# Minibinder edits against a PadR-family regulator

The target is a DNA-binding transcriptional regulator of the PadR family.

Target sequence: MKAQALHGHLDALLLAVLEGGALHGYAIIEALRVRSEGNLDLPTGTIYPALRRLERAGHVASTWSTVNGRERRTYELTDTGRRALAGERAGWHEFSSTVGRFLDPATPPANPA

Starting binder sequence: QSLLDELENAEDEEATDKVFELIHAIAKEKGYTDEQIFDVLNVMFGGIKGNPEAQDAAEMIAEEVARELAAQ

Computed backbone of the complex, before any changes:
């Protein structure tokens, strides 16, 4: 899978990674890499400004905490961010279902009501 | 004077992204890992003290970024 095609969805992928709980910034980078099976090996210079945008939009909040004697910035979803993620999922399901009607070798979709 | 001033003057997301890309490229050239770069960015923009290594790196990288921006 081409990593560049996934960049257009980066904000939604960041929200999805944070759904399971709060993470510090490097853990987010690692989660993207692991969940994409290496297809999203993104640099800090790409991830940091994306988190900054999501925080300004009110979808993500950050707090400072001490981990092993070091201050770390930890990110988590807000209620607004959880709703945005749900919307992203609904849109993706509709998009992939629509594209699938043309690109999947399977039979056409179920009968309309 | 500072990277904060450059970002405050940036009017769009593209200009801001270019500053972060430049910081990252310079830090990688100097041998910093992504984890270390996250610490550097938090010192530069996150309003924390950071450890001494992150503080020293942030100062050095910010000076080089400022020189690169001035040369453009």
């Amino acid at each position: 899978m081409k990593a560049q095609a996934l960049h257009g969805h980066l904000d939604a992928l960041l929200l999805a990674v944070l759904e399971g709980g709060a993470l510090h910034g490097y853990a987010i980078i690692e989660a993207l890499r692991v969940r994409s099976e290496g297809n999203l090996d993104l640099p800090t210079g790409t991830i940091y400004p994306a988190l900054r945008r999501l925080e300004r939009a009110g979808h993500v909040a950050s707090t400072w905490s001490t981990v092993n004697g070091r201050e770390r910035r930890t990110y988590e979803l807000t209620d607004t961010g959880r709703r945005a993620l749900a919307g992203e999922r609904a849109g993706w399901h509709e998009f992939s279902s629509t594209v699938g009607r043309f690109l999947d070798p399977a039979t056409p979709p179920a009968n309309p009501a | 004077q500072s990277l904060l001033d450059e970002l405050e003057n940036a009017e769009d997301e593209e200009a801001t992204d270019k500053v972060f890309e430049l910081i990252h490229a310079i830090a990688k050239e100097k041998g910093y890992t992504d984890e270390q770069i996250f610490d550097v960015l938090n010192v530069m923009f996150g309003g924390i003290k950071g450890n001494p290594e992150a503080q020293d790196a942030a100062e050095m990288i910010a000076e080089e970024v400022a020189r690169e921006l001035a040369a453009q």

All structures and effects on binding described here are computed, and none has been measured.

## Helix 3 and the surface around target Y48

With F45->I introduced into the starting binder, which is the initial reference, the predicted affinity for the target holds steady. In binder helix 3, F45 only grazes target Y48, whereas the branched isoleucine packs against it, and binder I48 picks up a contact with target E71. These additions bring no clear benefit, which suggests that this peripheral position accepts either hydrophobic shape. The reference keeps F45.

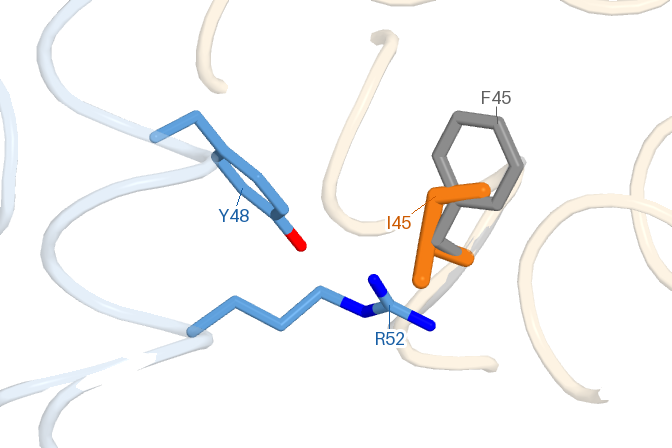
F45->I beside target Y48 and R52, with the old side chain in gray, the new one in orange and target residues in blue. Here and below, any dashes link polar atoms that lie close in one sampled model; a bond that most other predictions lack is treated as absent in the text.

The model estimates that N42->D boosts binding. Binder N42, in helix 3, hydrogen-bonds to target Y48 and rests against W64 and R73. Aspartate, nearly the same shape but negatively charged, keeps the hydrogen bond and forms a salt bridge with R73, while binder D39 gains one with target R72. A better charge match to this arginine-rich strand is the likely explanation. The candidate becomes the reference.

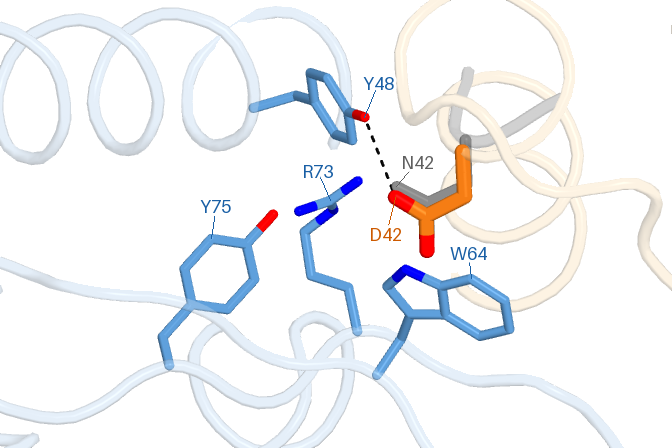
N42->D among target Y48, W64, R73 and Y75.

Candidate A10->M/F38->W is annotated as affinity-preserving in the prediction. Binder position 10 lies in a loop and has no lasting contact with the target as either residue. F38, in helix 3, sits among target G25, I29, T44, Y48, L51 and Y75, and tryptophan retains these neighbors while also reaching I47. The largely nonpolar pocket seems to have room for a bigger ring without rewarding it. Neither edit is kept.

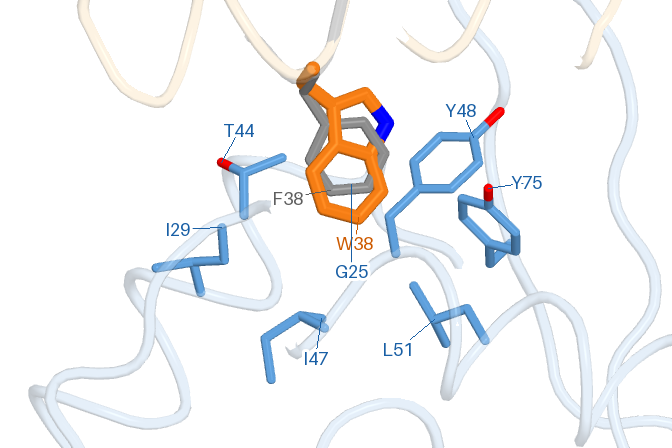
F38->W in the pocket lined by target G25, I29, T44, I47, Y48, L51 and Y75.

When I37->G/D42->N is assessed, the binder is predicted to underperform the reference by a wide margin. The complex can no longer be modelled with confidence, so the new contacts are unknown. Glycine removes the side chain that packs against target T44 and tends to destabilize helices, and asparagine gives up the charge that pairs with target R73. Because the starting binder docks with N42, the glycine is the stronger suspect, although it is not tested alone. Both edits are discarded.

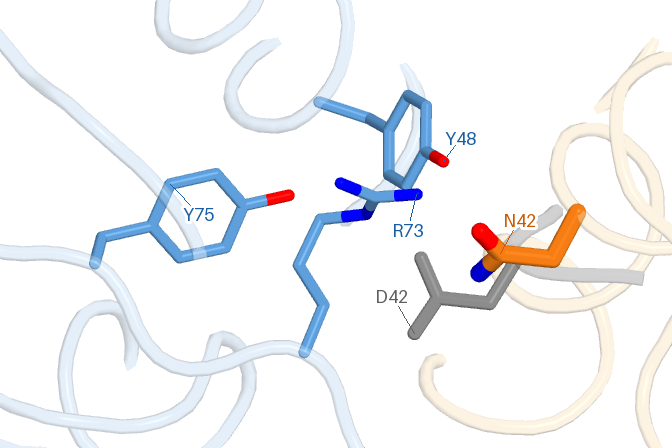
D42->N near target Y48, R73 and Y75, with the candidate laid onto the earlier design's pose.

Binding to the target is next computed for D34->E/L41->I, and this candidate binds far less strongly than the reference. Both positions are in binder helix 3. D34 lies against target Y26 and T44, with its backbone hydrogen-bonded to T44; the longer glutamate adds side-chain hydrogen bonds to T44 but no longer packs on it. Isoleucine still touches target Y48, yet lacks the backbone hydrogen bond that L41 makes to it, and binder H24 loses its bond to the backbone of target G45. Extra length at 34 or branching near the backbone at 41 may shift the helix out of its seat. The reference is unchanged.

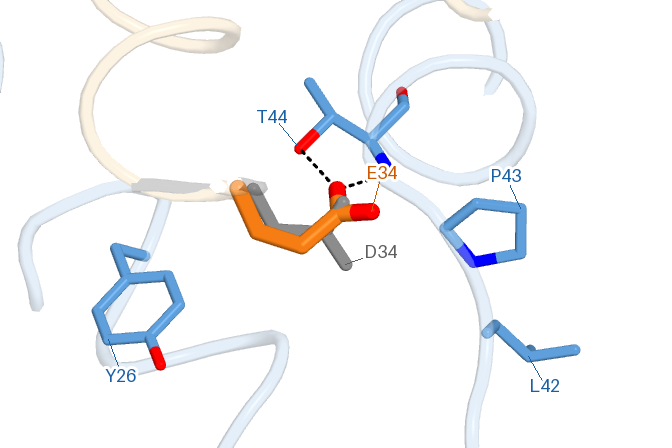
D34->E beside target Y26, L42, P43 and T44.

F38->E/L41->F probably impairs binding severely, according to the model. No reliable bound arrangement emerges, so any explanation rests on the old contacts. Glutamate would put a charge where the binder's F38 ring meets nonpolar target residues such as I29 and L51, and phenylalanine would add bulk where L41 already lies against target Y48. Either could disrupt docking, and neither is carried forward.

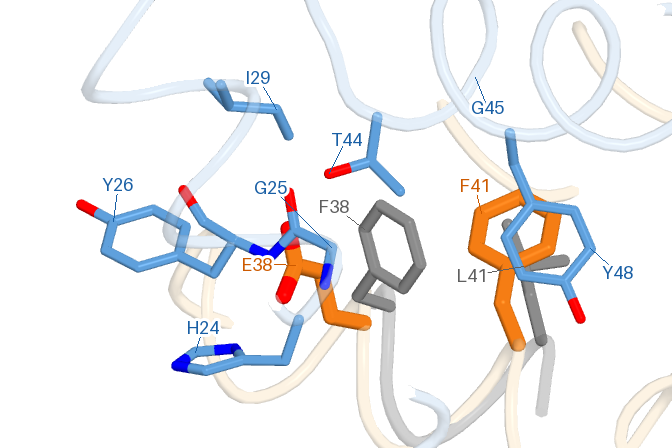
F38->E/L41->F near target G25, Y26, I29, T44 and Y48, with the candidate laid onto the earlier design's pose.

## Helix 3 and the binder's loops

With L41->M/K49->G introduced, the predicted affinity rises. The flexible, unbranched methionine preserves leucine's packing and backbone hydrogen bond with target Y48 and also reaches T44. In the loop after binder helix 3, K49 has no stable target contact, and the glycine replacing it only brushes target W64 and E71.

The surroundings change more. The backbones of binder G46 and I48 now hydrogen-bond to target W64, although I48 stops packing on it, and binder D42 trades its salt bridge with target R73 for a hydrogen bond to Y75. That salt bridge therefore appears dispensable in this setting. Methionine may fill the interface better, and glycine may let the loop settle along the target's strands, but their contributions cannot be separated. Both enter the reference.

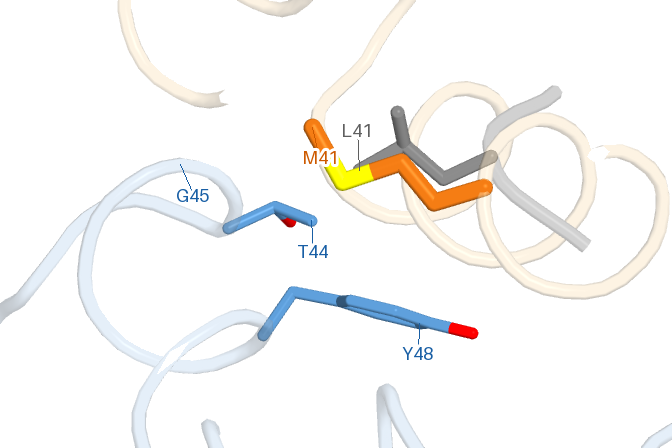
L41->M against target T44, G45 and Y48.

The model estimates that E11->D does not change binding. This binder loop position makes no persistent contact with the target as either acid. Shortening the side chain while keeping its charge apparently matters little here, and E11 stays.

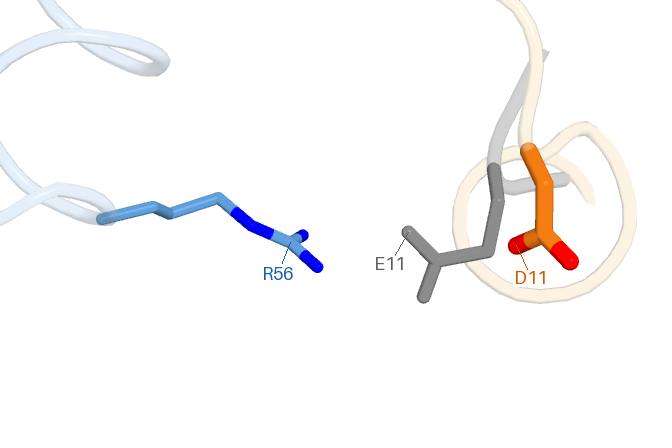
E11->D, shown with target R56.

Candidate I37->R/G46->S is annotated as strongly affinity-lowering in the prediction. Binder I37 packs against target T44, which the long, charged arginine scarcely reaches. In the loop, G46 makes backbone hydrogen bonds to target W64 and R73, whereas serine merely rests against R73. Binder N51 gains hydrogen bonds to target E71, but in helix 2, binder E13 and D17 both lose their salt bridges to target R53. Losses so far from the edits suggest that the whole binder has shifted, perhaps through poorer packing at 37 or a less pliable loop at 46. The candidate is set aside.

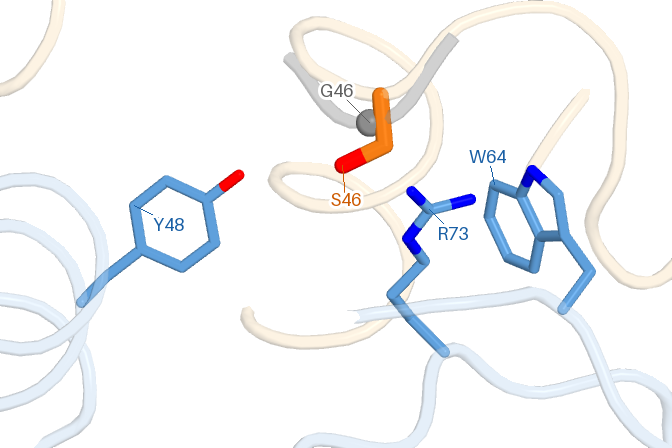
G46->S near target Y48, W64 and R73.

## Aromatic contacts and the acidic rim

On assessment of F20->W/F38->S, the binder is expected to fall far short of the reference. In binder helix 2, F20 covers target Y48, P49 and R52; tryptophan contacts G45 in place of R52. The small, polar serine at 38 gives up the pocket packing, instead touching target Y26 and making a backbone hydrogen bond to Y48.

Other binder residues rearrange: F45 reaches target L51, D42 packs on Y48, and H24 swaps its hydrogen bond from G45 to T44, while D17 loses its salt bridge with R53. Removing the ring from the pocket is a plausible cause of the decline, though the tryptophan may contribute. Both phenylalanines remain in the reference.

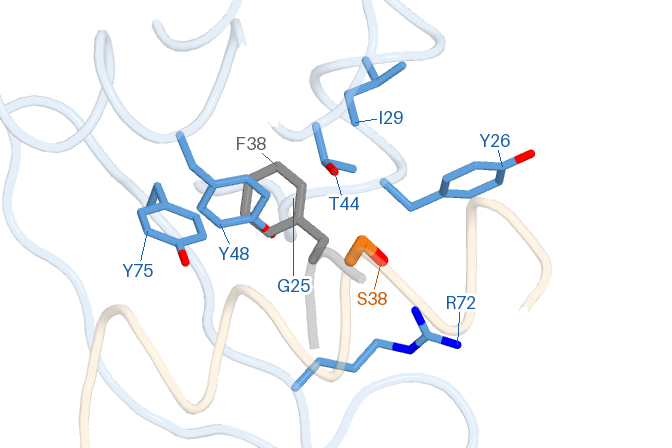
F38->S among target G25, Y26, I29, T44, Y48, R72 and Y75.

For D34->Y/D42->E, binding to the target is computed to be much weaker than for the reference. In the current reference, binder D34 hydrogen-bonds to both the side chain and the backbone of target T44. Tyrosine packs on target P43 but retains only the bond made by its own backbone. Glutamate at 42 keeps the hydrogen bond to target Y75 and reaches the backbone of R73, but no longer hydrogen-bonds to Y48, and binder M41 loses its backbone bond to Y48 too. Short side chains may suit these polar contacts better than long ones, even of the same charge. Neither edit is retained.

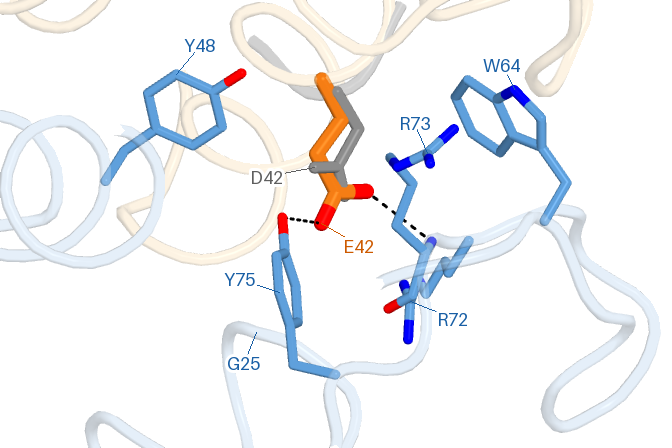
D42->E among target Y48, W64, R72, R73 and Y75.

E35->N/F38->L probably weakens binding greatly, by the model's estimate. Binder E35 packs on target Y26 and forms a salt bridge with R72, while the shorter, neutral asparagine holds no steady contact. Leucine at 38 touches target G25, Y26, T44 and Y48 but falls short of I29, L51 and Y75. Binder H24 and D34 also lose hydrogen bonds to target G45 and T44, respectively. Hydrophobicity alone may not be enough for the pocket, although the lost charge could equally account for the result. The reference stands.

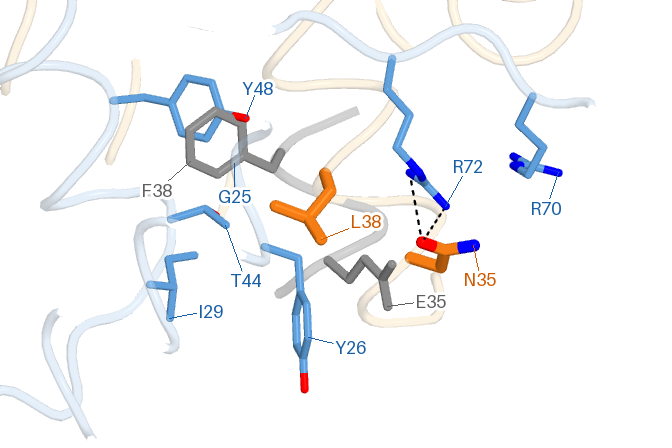
E35->N/F38->L near target Y26, I29, T44, Y48, R70 and R72.

With E13->D/N51->E introduced, the modelled affinity goes up. In binder helix 2, aspartate reproduces the packing and salt bridge that E13 makes with target R53. In the loop, N51 only skims target R70 and E71, whereas glutamate lies along R70 and hydrogen-bonds to the backbone of E71. Binder D39 loses a salt bridge with R70. The contacts point to position 51, where a longer, acidic side chain suits the basic surroundings, but no candidate isolates it. Both edits join the reference.

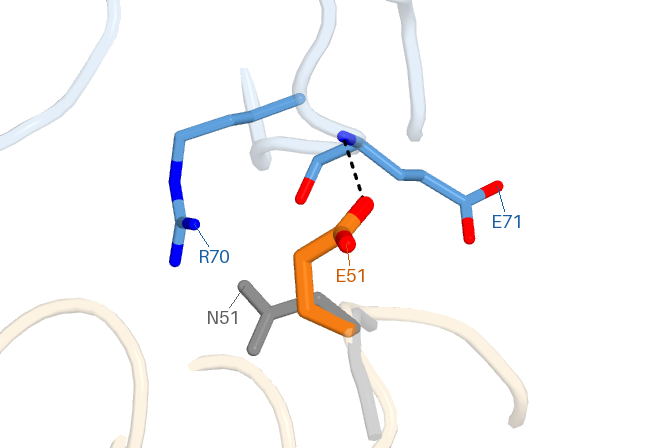
N51->E beside target R70 and E71.

## Helix 2 and the glycine-rich loop

The model estimates that F20->L diminishes binding. Leucine in binder helix 2 still packs on target Y48 and P49 but does not reach R52. Binder F45 contacts R52 instead and D13 gains a salt bridge with target R56, while binder H24 and D34 lose hydrogen bonds to target G45 and T44, respectively. This single edit suggests that the phenyl ring spans the patch and helps hold nearby polar contacts in register, a span that neither leucine nor the earlier tryptophan reproduces. F20 is kept.

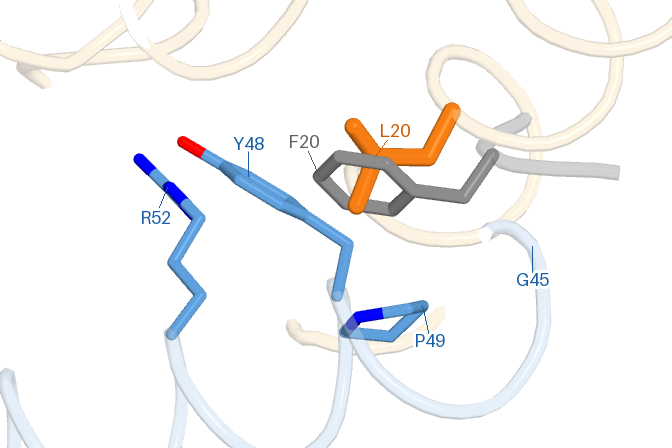
F20->L against target G45, Y48, P49 and R52.

Candidate M41->L/G50->Y is annotated as sharply lowering the predicted affinity. Returning to leucine keeps the binder's contacts with target Y48 but gives up the packing on T44. Binder G50 makes a backbone hydrogen bond to target E71, and tyrosine finds no stable partner. Backbone-mediated bonds also vanish between binder G46 and G47 and target W64, and between binder E51 and target E71. Since earlier references dock with L41, the loop may be the larger problem, possibly because it needs a conformation that favors glycine. Both edits are dropped.

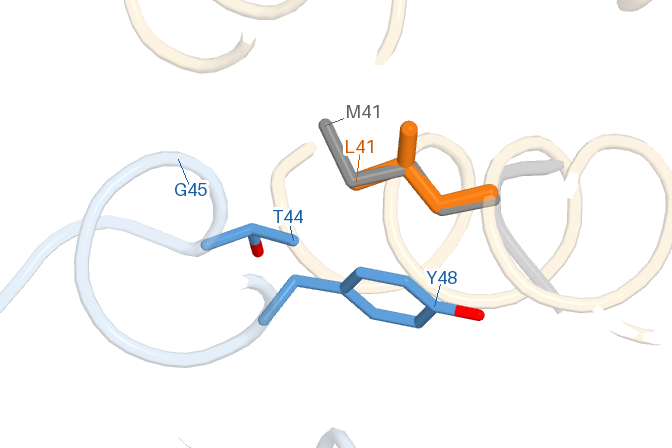
M41->L beside target T44, G45 and Y48.

When H24->Q/G47->Q is assessed, the binder underperforms the reference in the prediction. Glutamine in binder helix 2 preserves the histidine's hydrogen bond and packing with target G45, but not the ring's packing on P43 and T44. In the loop, Q47 keeps its backbone bond to target W64, yet neighboring G46 loses its bonds to W64 and R73. Binder D13 also stops packing on target R53. Reduced packing and a stiffer loop could each contribute, and the reference is retained.

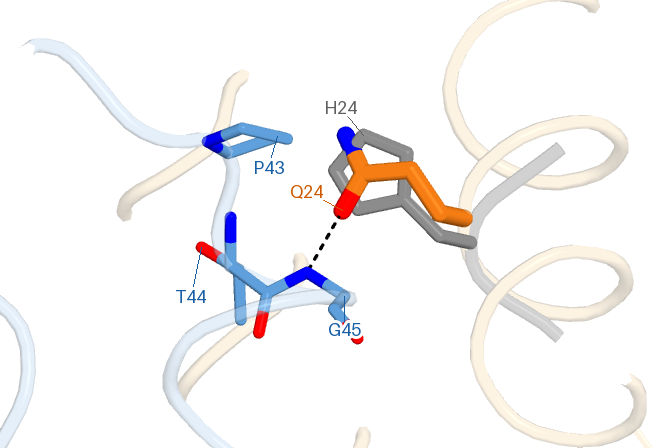
H24->Q next to target P43, T44 and G45.

## The complete interface

The best design overall carries E13->D/L41->M/N42->D/K49->G/N51->E. It is predicted to bind far better than the starting binder, and its interface is modelled with confidence.

Final binder sequence: QSLLDELENAEDDEATDKVFELIHAIAKEKGYTDEQIFDVMDVMFGGIGGEPEAQDAAEMIAEEVARELAAQ

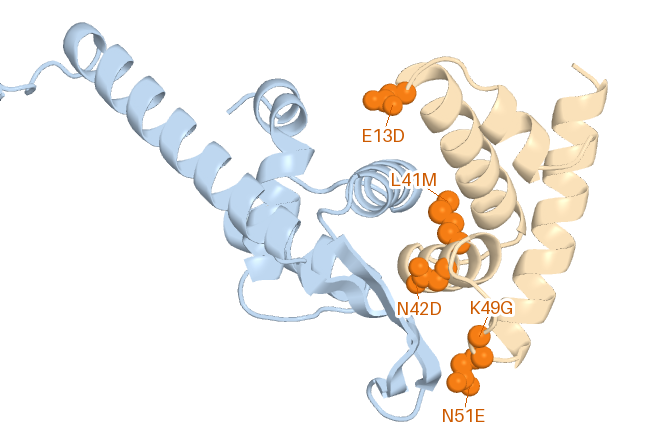
The final complex, with the target in pale blue, the binder in pale orange and side chains that differ from the start as orange spheres.

The predictions favor a hydrophobic center built around target Y48. On the binder, this means a large aromatic residue at 38 to fill the pocket, phenylalanine at 20 to span target Y48, P49 and R52, and I37 and M41 against target T44. Binder H24 and D34 secure the target's T44 and G45 with hydrogen bonds, and a short acid at 42 bonds to target Y48 and Y75.

Around this center, the favored design meets target arginines with acids: binder D13 and D17 at R53, E35 and D39 at R72, and E51 and E53 at R70. Its glycine-rich loop, from 46 to 50, presents backbone to target W64, E71 and R73. Binder positions 10, 11 and 45 tolerate the edits tried.

The predictions argue against leucine at 20 and, less certainly because these edits come in pairs, against nonaromatic residues at 38, glycine or arginine at 37, isoleucine or phenylalanine at 41, longer side chains at 34 or 42, loss of the ring at 24 or the charge at 35, and replacement of the loop glycines.